The binder studied here covers a patch of the nucleoid-associated protein CA_C0126 where a short, glycine-rich loop lies beside helices that mix hydrophobic and acidic side chains. The binder is a nanobody, with three variable loops called CDR1, CDR2 and CDR3. All structures and binding effects described here are computed predictions, and none has been measured.

Target sequence: MAKGGFPGMGGGNMNNLIKQAQKFQKQMEDMQKEIENKEFTATVGGGAVSATVSGKKEITEIKIKPEVVDPDDVEMLQDLILSACNEALKKAEEETSGEMKKLTGGLNIPGL

Starting nanobody: QVQLVESGGGLVQAGASLRLSCAASGSISSSRYFTLGWYRQAPGKQRELVAAILDGSAFTNYADSVKGRFTISRDRAKNMVYLQMNSLKPEDTAVYYCNFEPFRGPEVYDSWGQGTQVTVSS

This is the structural model for those sequences.
């Protein structure tokens, strides 16, 4: 039998490689579910505004202290909200990148 | 770039008062949309907000543990921020940091002072 593809070759080795690939896939799936369930909150303006994002990178909550809402200075409120959202997104990205990098062994490009 | 220098810390007995000062310099004079605040960090604990004042607004905020005892204030002409600390407790023992927080995109970072030690003995 040709060594590449004969029936008995690597039956045990091929099953072990498949099991290792399945274990890695399961680990990736479990990590993804864990990350998706996480929430990341940033507060800015000394408590004036907070934003919460999910591990799916969705903004799920914004809290605004009514005392900072000034109709004559909408730009300050806009900047507070932008800053809170961006900081929460930054936290989510840092956490998710670190967790995925540990599992992939530092691969920079998926599939290259 | 904003630079911050704290002063006024020390060792006091419970029930005493202290006033912390923070001198701000650099680009703060041309800045809008920022917060000046006091944070503290006790040994083995995370840094926590104590008090904050939003520049250009009436908004102030205090940690629950210091409400009614501490007062933040700002002297815009001197670029100073103060923390008046009354009825001090041993639990208030920490390094106190002055903070400048601009409201900007990802390339704008907070500025911090070096810290000033406050120790309250029983």
């Amino acid at each position: 039998m040709a060594k590449g593809g004969f029936p008995g070759m690597g039956g045990g080795n091929m099953n072990n490689l498949i099991k290792q690939a399945q274990k890695f896939q399961k680990q990736m799936e479990d990590m993804q579910k864990e990350i998706e369930n996480k929430e990341f909150t940033a507060t800015v303006g000394g408590g004036a505004v907070s934003a919460t994002v999910s591990g799916k990178k969705e903004i799920t909550e914004i809290k605004i202290k009514p005392e900072v809402v000034d109709p004559d200075d909408v730009e300050m409120l806009q900047d507070l909200i932008l800053s809170a959202c961006n900081e929460a997104l930054k936290k989510a990205e840092e956490e998710t990148s670190g967790e995925m990098k540990k599992l992939t062994g530092g691969l920079n490009i998926p599939g290259l | 770039q904003v630079q911050l220098v704290e002063s006024g810390g020390g060792l006091v007995q419970a029930g005493a008062s202290l006033r912390l000062s923070c001198a701000a310099s650099g680009s703060i004079s041309s800045s809008r949309y920022f917060t000046l605040g006091w944070y503290r960090q006790a040994p083995g604990k995370q840094r926590e907000l104590v008090a904050a004042i939003l520049d250009g607004s009436a908004f102030t905020n205090y940690a629950d543990s210091v409400k009614g005892r501490f007062t933040i204030s700002r002297d815009r002409a001197k670029n100073m921020v103060y923390l008046q600390m009354n009825s001090l407790k041993p639990e208030d023992t920490a390094v106190y940091y002055c903070n400048f927080e601009p409201f900007r995109g990802p390339e704008v970072y907070d500025s911090w002072g070096q810290g000033t030690q406050v120790t309250v003995s029983s």

Residues are numbered sequentially along each chain, without an antibody numbering scheme. In the starting model, the binder's T35, A52, N61 and E101 meet the target's loop at G45 and G46. Binder F59 lies across target G47, A48, K65 and V68, while binder Y33, L54 and F103 reach the helical surface around target M76, D79 and L80.

Every mutation is in the binder. Each variant is built on and compared with the baseline, the best design so far, and its mutations carry forward only if it improves on that baseline.

## Variant 1: S57H+F103Y

Should we expect S57H+F103Y to boost binding?

Prediction: No, expect essentially no change. In CDR2, S57 only grazes the target, whereas histidine rests against target V68, D70 and M76. In CDR3, tyrosine keeps the ring's contacts with target D79 and L80 and trades G45 for M76. Binder Y33, however, loses its hold on target E75 and M76, so gains and losses may cancel.

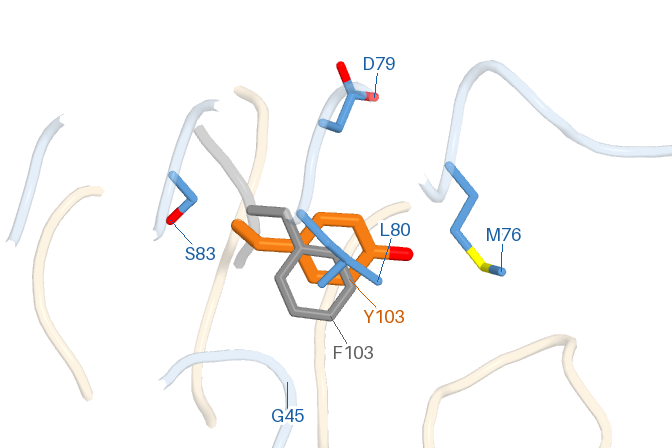
F103Y near target G45, M76, D79, L80 and S83, with the old side chain in gray, the new one in orange and target residues in blue. Each close-up shows one of several predicted models, with close polar atoms joined by dashes; the text follows the consensus of the predictions, so the two can differ.

## Variant 2: N61Y+Y109L

Is N61Y+Y109L bad news for binding?

Prediction: Yes, it is bad news. The variant cannot be placed reliably on the target. N61 in CDR2 had hydrogen-bonded to the backbone of target G46, while Y109 in CDR3 had no lasting contact. Replacing a compact amide with a bulky ring is the likelier cause, though Y109 might support the binder's own loop.

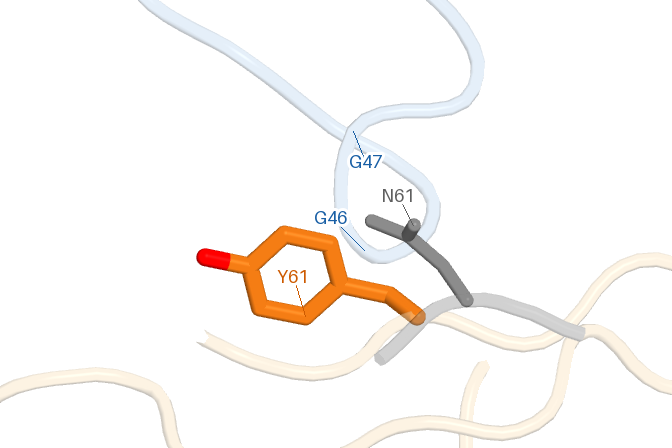
N61Y beside target G46 and G47.

## Variant 3: R32L+L54F

Is binding enhanced by R32L+L54F?

Prediction: No, it is diminished, and no dependable binding arrangement emerges. R32 in CDR1 had brushed target D73, and L54 in CDR2 had nestled against target V68 and M76. Leucine removes a positive charge near an acidic patch, and phenylalanine may be too large for the space at 54. Either could be responsible.

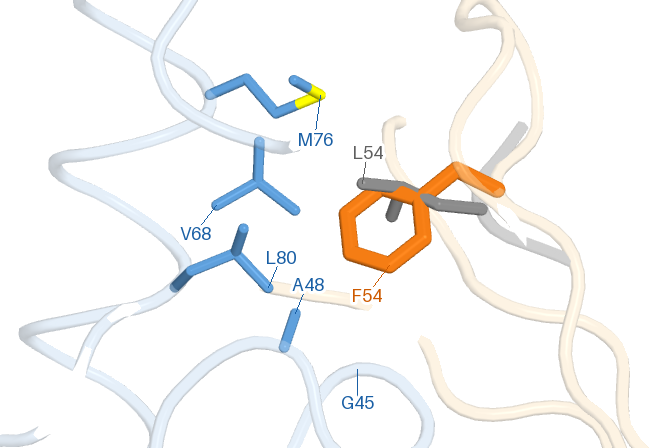
L54F among target G45, A48, V68, M76 and L80.

## Variant 4: Y33W+T35Y

Can Y33W+T35Y be regarded as beneficial for engaging the target?

Prediction: No, it is highly detrimental, leaving the binder's position uncertain. In CDR1, Y33 had hydrogen-bonded to target D73 and E75, and T35 had sat against target G45. Glycine has no side chain, so its partner comes very close to the backbone. Enlarging both binder residues plausibly prevents that approach.

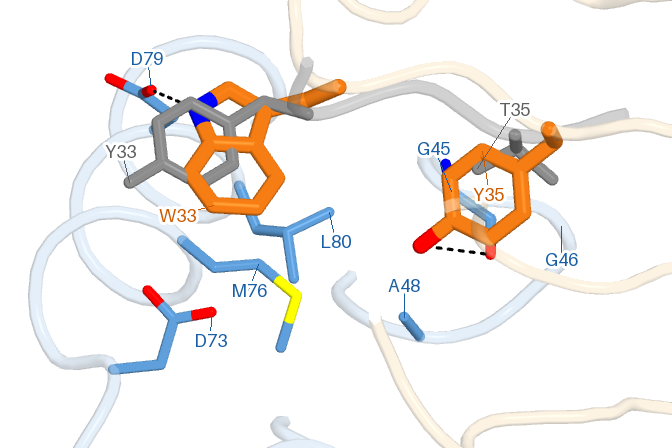
Y33W+T35Y near target G45, G46, D73, M76 and D79.

## Variant 5: P106G+E107R

If P106G+E107R were built, would it beat the baseline at binding?

Prediction: Most likely, yes. Neither original CDR3 residue has a steady contact, but G106 forms a backbone hydrogen bond to target N86, and R107 lightly touches target S83. Binder Y33 also gains contact with target D79 while losing its hydrogen bond to E75.

Glycine offers flexibility and a backbone NH, both of which proline lacks, and arginine may suit the acidic surface better than glutamate. Their contributions cannot be separated, and both join the baseline.

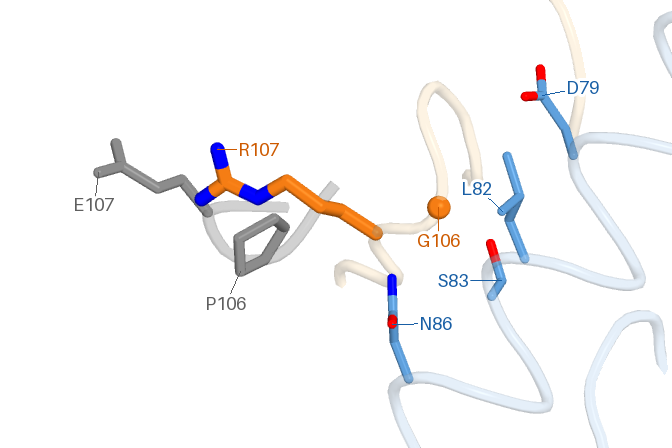
P106G+E107R near target D79, L82, S83 and N86, with the old binder overlaid on the new pose.

## Variant 6: T35L+F59S

Should we expect T35L+F59S to strengthen binding?

Prediction: No, expect a steep decline, with no trustworthy model of the complex. Leucine adds bulk where T35 meets target G45. Serine removes the CDR2 ring that covers target G47, A48, K65 and E67 in this baseline. The pair may crowd one spot while emptying another.

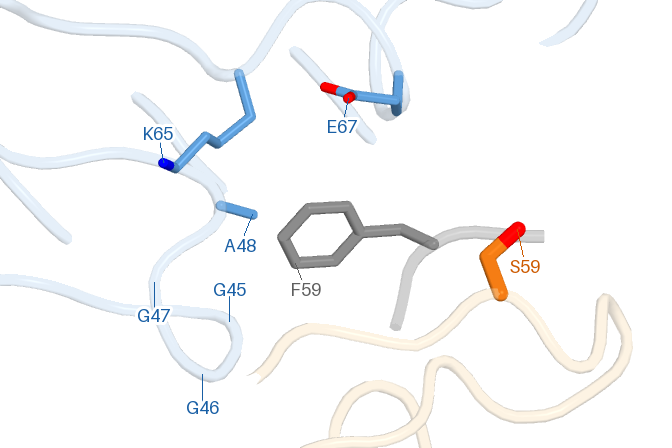
F59S near target G47, A48, K65 and E67.

## Variant 7: F59M+V108I

Does F59M+V108I spell trouble for binding?

Prediction: No, it is neither good nor bad. Methionine keeps target A48 and E67 and adds V68, but gives up G47 and K65. In CDR3, isoleucine extends valine's contact with target E87 to V44 and S83, and the binder's F103 backbone gains a hydrogen bond to target S83. Methionine may be an adequate substitute, or isoleucine may be making up for it.

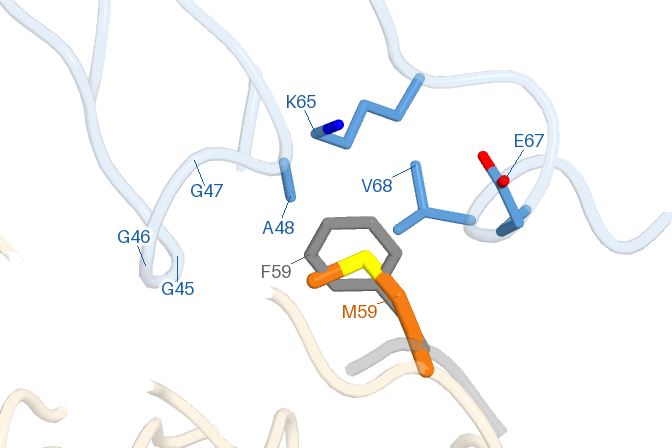
F59M near target G47, A48, K65, E67 and V68.

## Variant 8: R104A

Does R104A enhance binding to the target?

Prediction: Yes, binding is enhanced, and R104A enters the baseline. Arginine and alanine both make only glancing contact with target D79, so no salt bridge is sacrificed. Next door, the binder's F103 backbone gains a hydrogen bond to target S83. Removing a long, underused side chain may help CDR3 settle, although that bond also appears in variant 7 without a benefit and is at best a partial explanation.

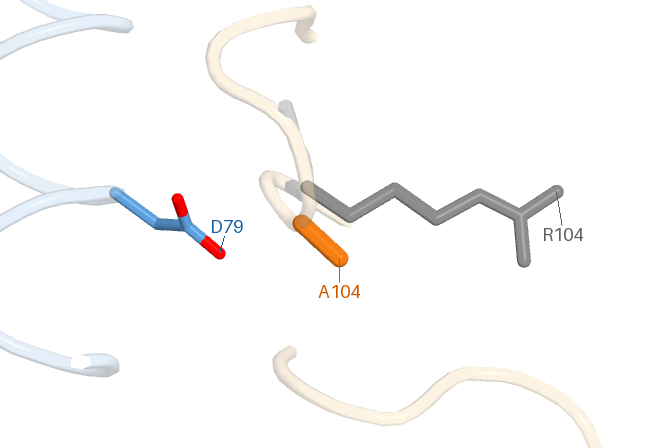
R104A beside target D79.

## Variant 9: Y33Q+A52E

Can Y33Q+A52E be counted as helpful for binding?

Prediction: No, it is very harmful. Glutamine still touches target M76 and hydrogen-bonds to D79, but loses tyrosine's contacts with D73 and E75. In CDR2, glutamate touches target G46 as alanine does, yet binder L49 loses contact with G46 and binder E101 loses its bond to the G45 backbone. A larger, charged residue at 52 may disturb the fit around the glycine loop, compounding the loss of the ring.

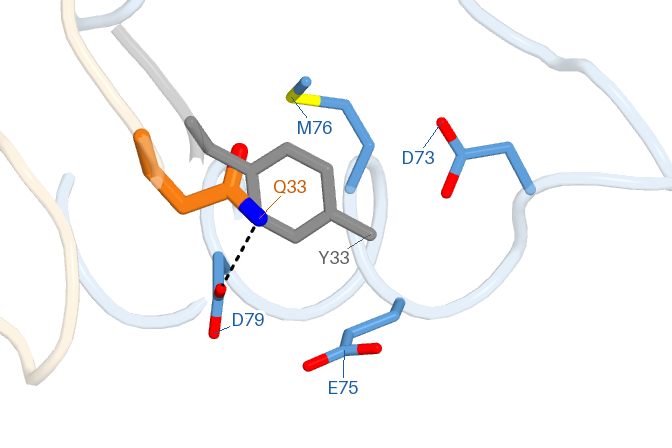
Y33Q near target D73, E75, M76 and D79.

## Variant 10: Y33W+F103T

Assuming Y33W+F103T were made, would it outdo the baseline?

Prediction: Probably not; it would fall short. Tryptophan hydrogen-bonds to target D79 but gives up D73 and E75. F103 had touched target V44, M76, D79 and L80, whereas threonine merely skims D79 and S83. The binder's G105 backbone also loses its bond to target D79. Threonine seems too small and polar for this patch, though both mutations shed contacts.

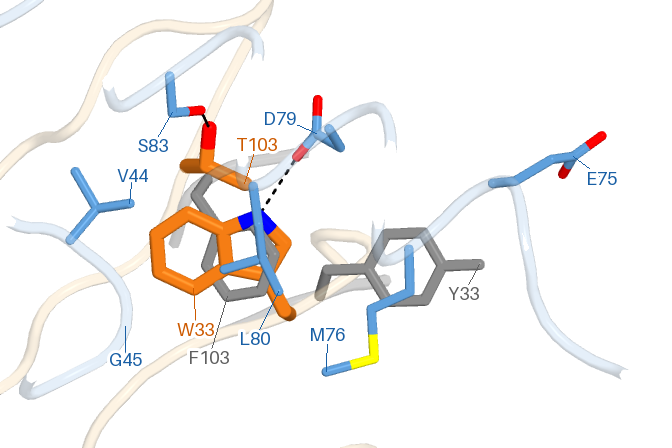
Y33W+F103T near target V44, E75, M76, D79, L80 and S83.

## Variant 11: Y33F+G105D

Should we expect a boost from Y33F+G105D?

Prediction: No, expect a decline. Phenylalanine still lies against target E75, M76 and D79, but without the hydroxyl, the hydrogen bond to D73 is gone. In CDR3, aspartate preserves glycine's backbone bond to target D79 while bringing a negative charge close to that acidic residue. The lost bond and the repulsion may both count.

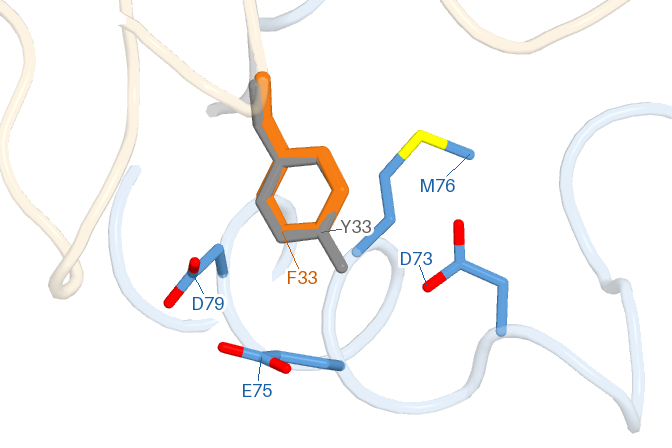
Y33F near target D73, E75, M76 and D79.

## Variant 12: F59L

Is F59L bad news for the binder's grip?

Prediction: Yes, it is bad news. Phenylalanine spans target G47, A48, K65 and V68, while leucine reaches only V68. A new hydrogen bond from binder N61 to target K65 does not make up the difference. This single mutation suggests that position 59 needs reach or breadth as well as hydrophobicity.

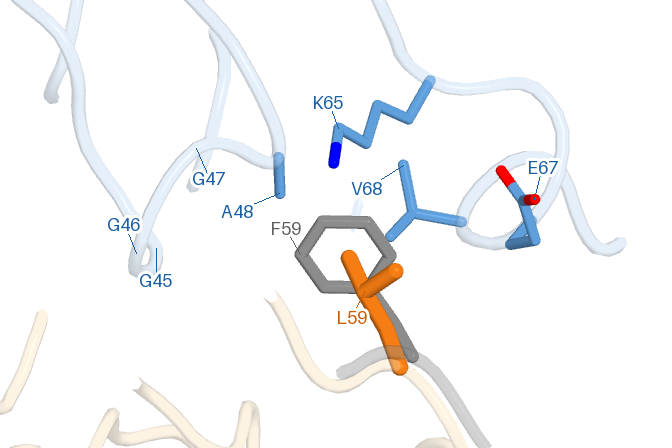
F59L near target G47, A48, K65 and V68.

## Variant 13: F59W

Is binding improved by F59W?

Prediction: No, it is essentially unaltered. Tryptophan keeps all of phenylalanine's target partners and adds G46 and E67, and binder L54 now reaches target L80. The site accommodates a larger ring, but the contacts do not explain why the extra coverage brings no gain.

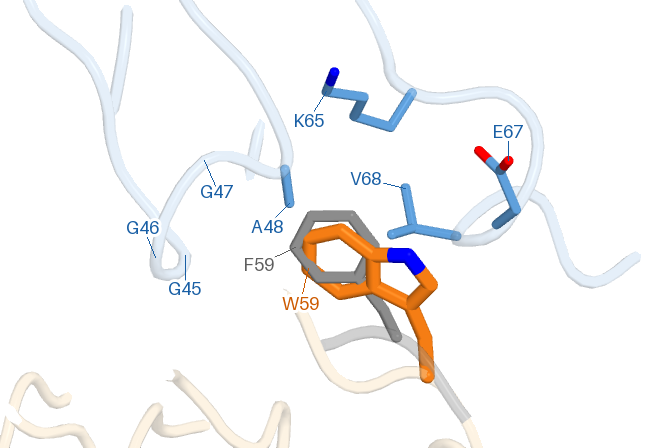
F59W near target G46, G47, A48, K65, E67 and V68.

## Variant 14: R32K+G106Q

Can R32K+G106Q be regarded as beneficial for binding?

Prediction: No, it is strongly detrimental. Lysine preserves the salt bridge that R32 makes with target E75 in this baseline. Glutamine loses G106's backbone bond to target N86 and finds no stable replacement. Binder E101, F103 and L54 also lose contacts with target G45, M76 and V68, respectively. A reshaped CDR3 is the more plausible cause, though lysine cannot be cleared.

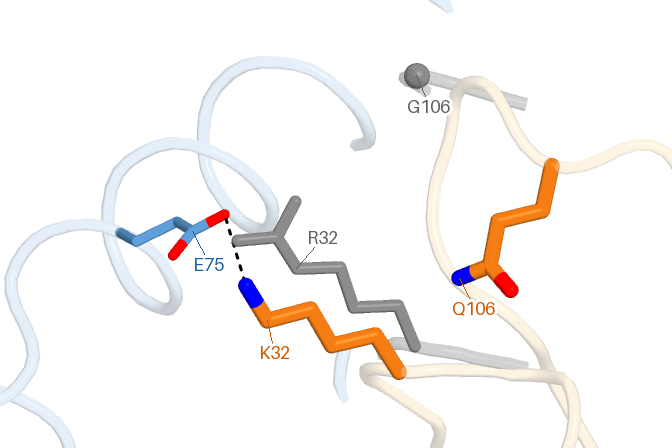
R32K+G106Q with target E75, the old binder overlaid on the new pose.

## Variant 15: F103Y+G106S

If F103Y+G106S were built, would it bind better than the baseline?

Prediction: Probably not; it would be weaker. Neither new residue keeps a consistent contact, so the F103 packing around target L80 and the backbone bonds to S83 and N86 disappear. So does binder G105's bond to target D79. Tyrosine at 103 is tolerated in variant 1, which points toward the loss of glycine, although that earlier CDR3 has a different sequence.

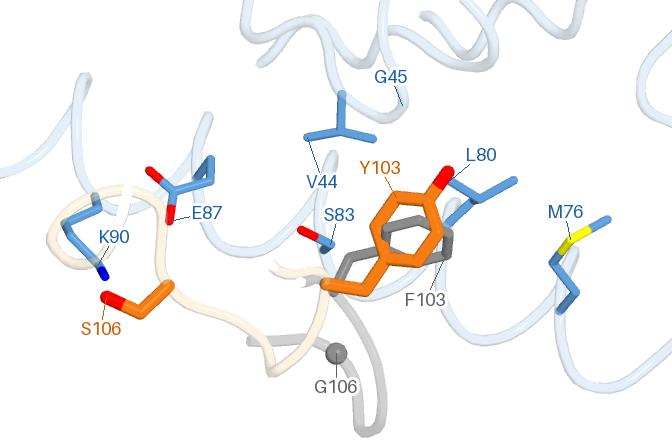
F103Y+G106S near target V44, M76, L80, S83 and E87.

## Variant 16: T35S+E101Q

Should we expect T35S+E101Q to boost binding?

Prediction: Yes, a boost is likely, and both mutations pass into the baseline. Serine touches target G45 just as threonine does. In CDR3, glutamine keeps glutamate's hydrogen bond to the G45 backbone but loses contact with target V44.

No new contact accounts for the gain. Serine may ease a tight fit, consistent with the poor showing of variants carrying tyrosine or leucine at 35. Neutral glutamine may also be easier to bury against the loop than charged glutamate.

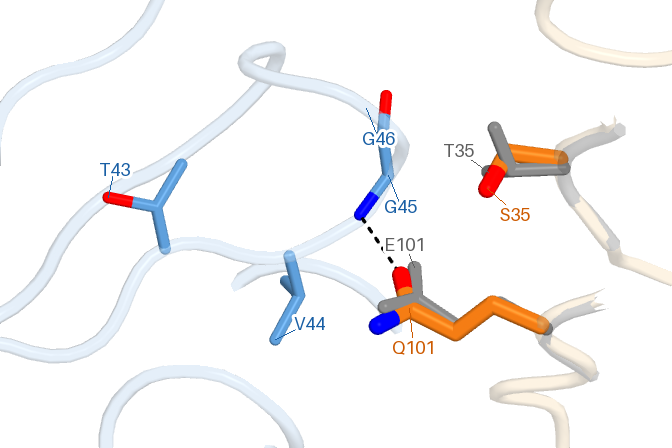
T35S+E101Q near target T43, V44, G45 and G46.

## Variant 17: F59E+F103V

Would F59E+F103V be bad news for binding?

Prediction: Yes, very bad news. Glutamate forms a salt bridge with target K65, but sits near the like-charged E67 and abandons G47, A48 and V68. Valine retains target D79 and L80 while losing M76 and the backbone bond to S83. New polar contacts elsewhere, including a salt bridge from binder R32 to target D73, apparently cannot replace two aromatic rings.

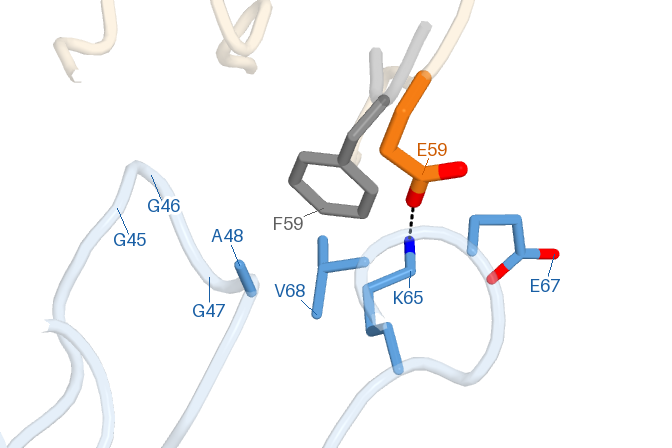
F59E near target G47, A48, K65, E67 and V68.

## Variant 18: G56H

Is binding enhanced by G56H?

Prediction: No, it stays about the same. G56 in CDR2 only brushes target M76, and histidine makes similarly faint contact with M76 and D73. The position appears to lie at the rim of the interface, where a side chain fits but contributes little.

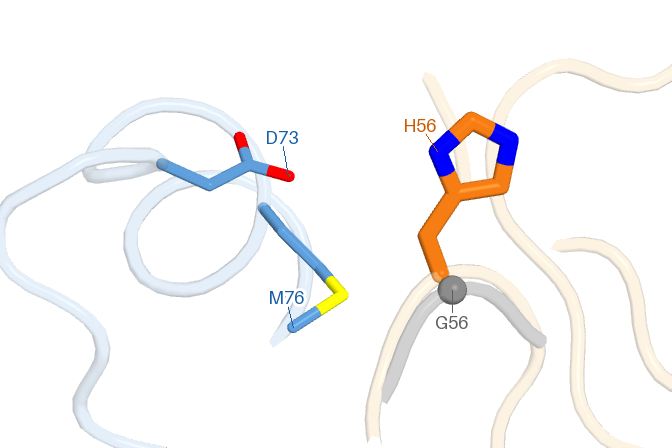
G56H near target D73 and M76.

## Variant 19: F103I

Can F103I be considered beneficial for engaging the target?

Prediction: No, it is detrimental. Isoleucine keeps contact with target D79 but loses M76, L80 and the backbone bond to S83. Binder R107 picks up a backbone bond to S83 and binder S57 touches target M76, without making good the loss. Taken with the threonine and valine variants, this suggests that short, branched side chains cannot cover the patch as a ring can.

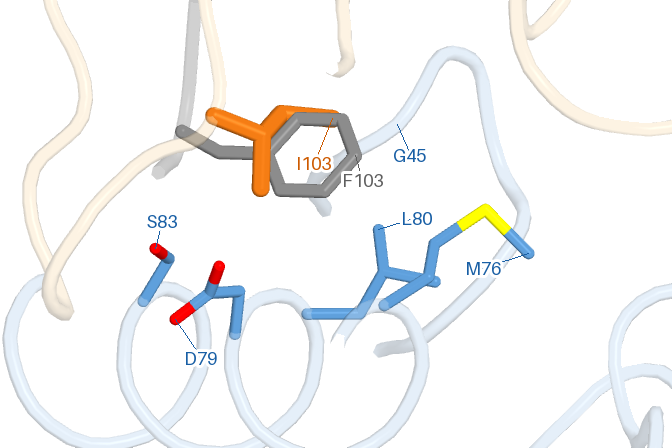
F103I near target G45, M76, D79, L80 and S83.

## What the target wants

The best design is variant 16, which carries T35S+E101Q+R104A+P106G+E107R. It is predicted to bind far better than the starting nanobody, with moderate confidence in the modelled interface.

Final nanobody: QVQLVESGGGLVQAGASLRLSCAASGSISSSRYFSLGWYRQAPGKQRELVAAILDGSAFTNYADSVKGRFTISRDRAKNMVYLQMNSLKPEDTAVYYCNFQPFAGGRVYDSWGQGTQVTVSS

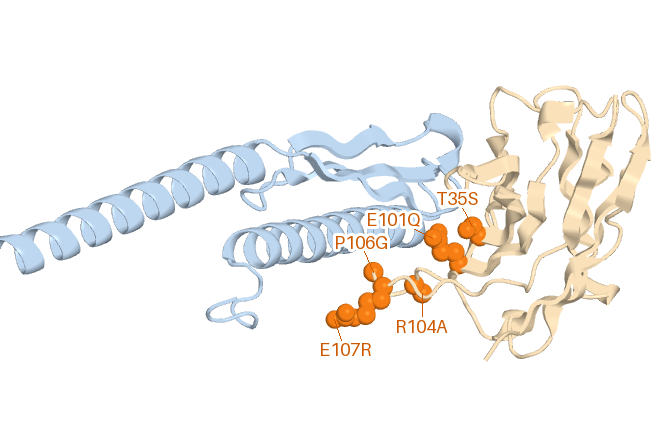
The final complex, with the target in pale blue, the binder in pale orange and side chains that differ from the start as orange spheres.

The predictions favor aromatic coverage at three binder positions. F59 spans target G47, A48, K65 and V68, and tryptophan serves about as well, while leucine falls short. F103 covers target M76, D79 and L80, where isoleucine does less well. Y33 combines packing on the helical surface with a hydrogen bond to target D73, although its replacements are tested only alongside other mutations. Binder L54 adds hydrophobic contact with target V68 and M76, and binder R32 pairs with target E75.

Against the target's glycine loop, the predictions favor small residues at binder positions 35 and 52, and neutral hydrogen-bonding groups at 61 and 101. Along the target helix, they favor alanine over arginine at binder position 104, and glycines at 105 and 106 whose backbones bond to target D79 and N86. Binder R107 comes paired with G106, so its own value is unresolved.

The changes to avoid, on these predictions, are added bulk against the glycine loop, short replacements for the aromatic rings, loss of glycine at binder position 106, and new negative charges beside the target's acidic residues.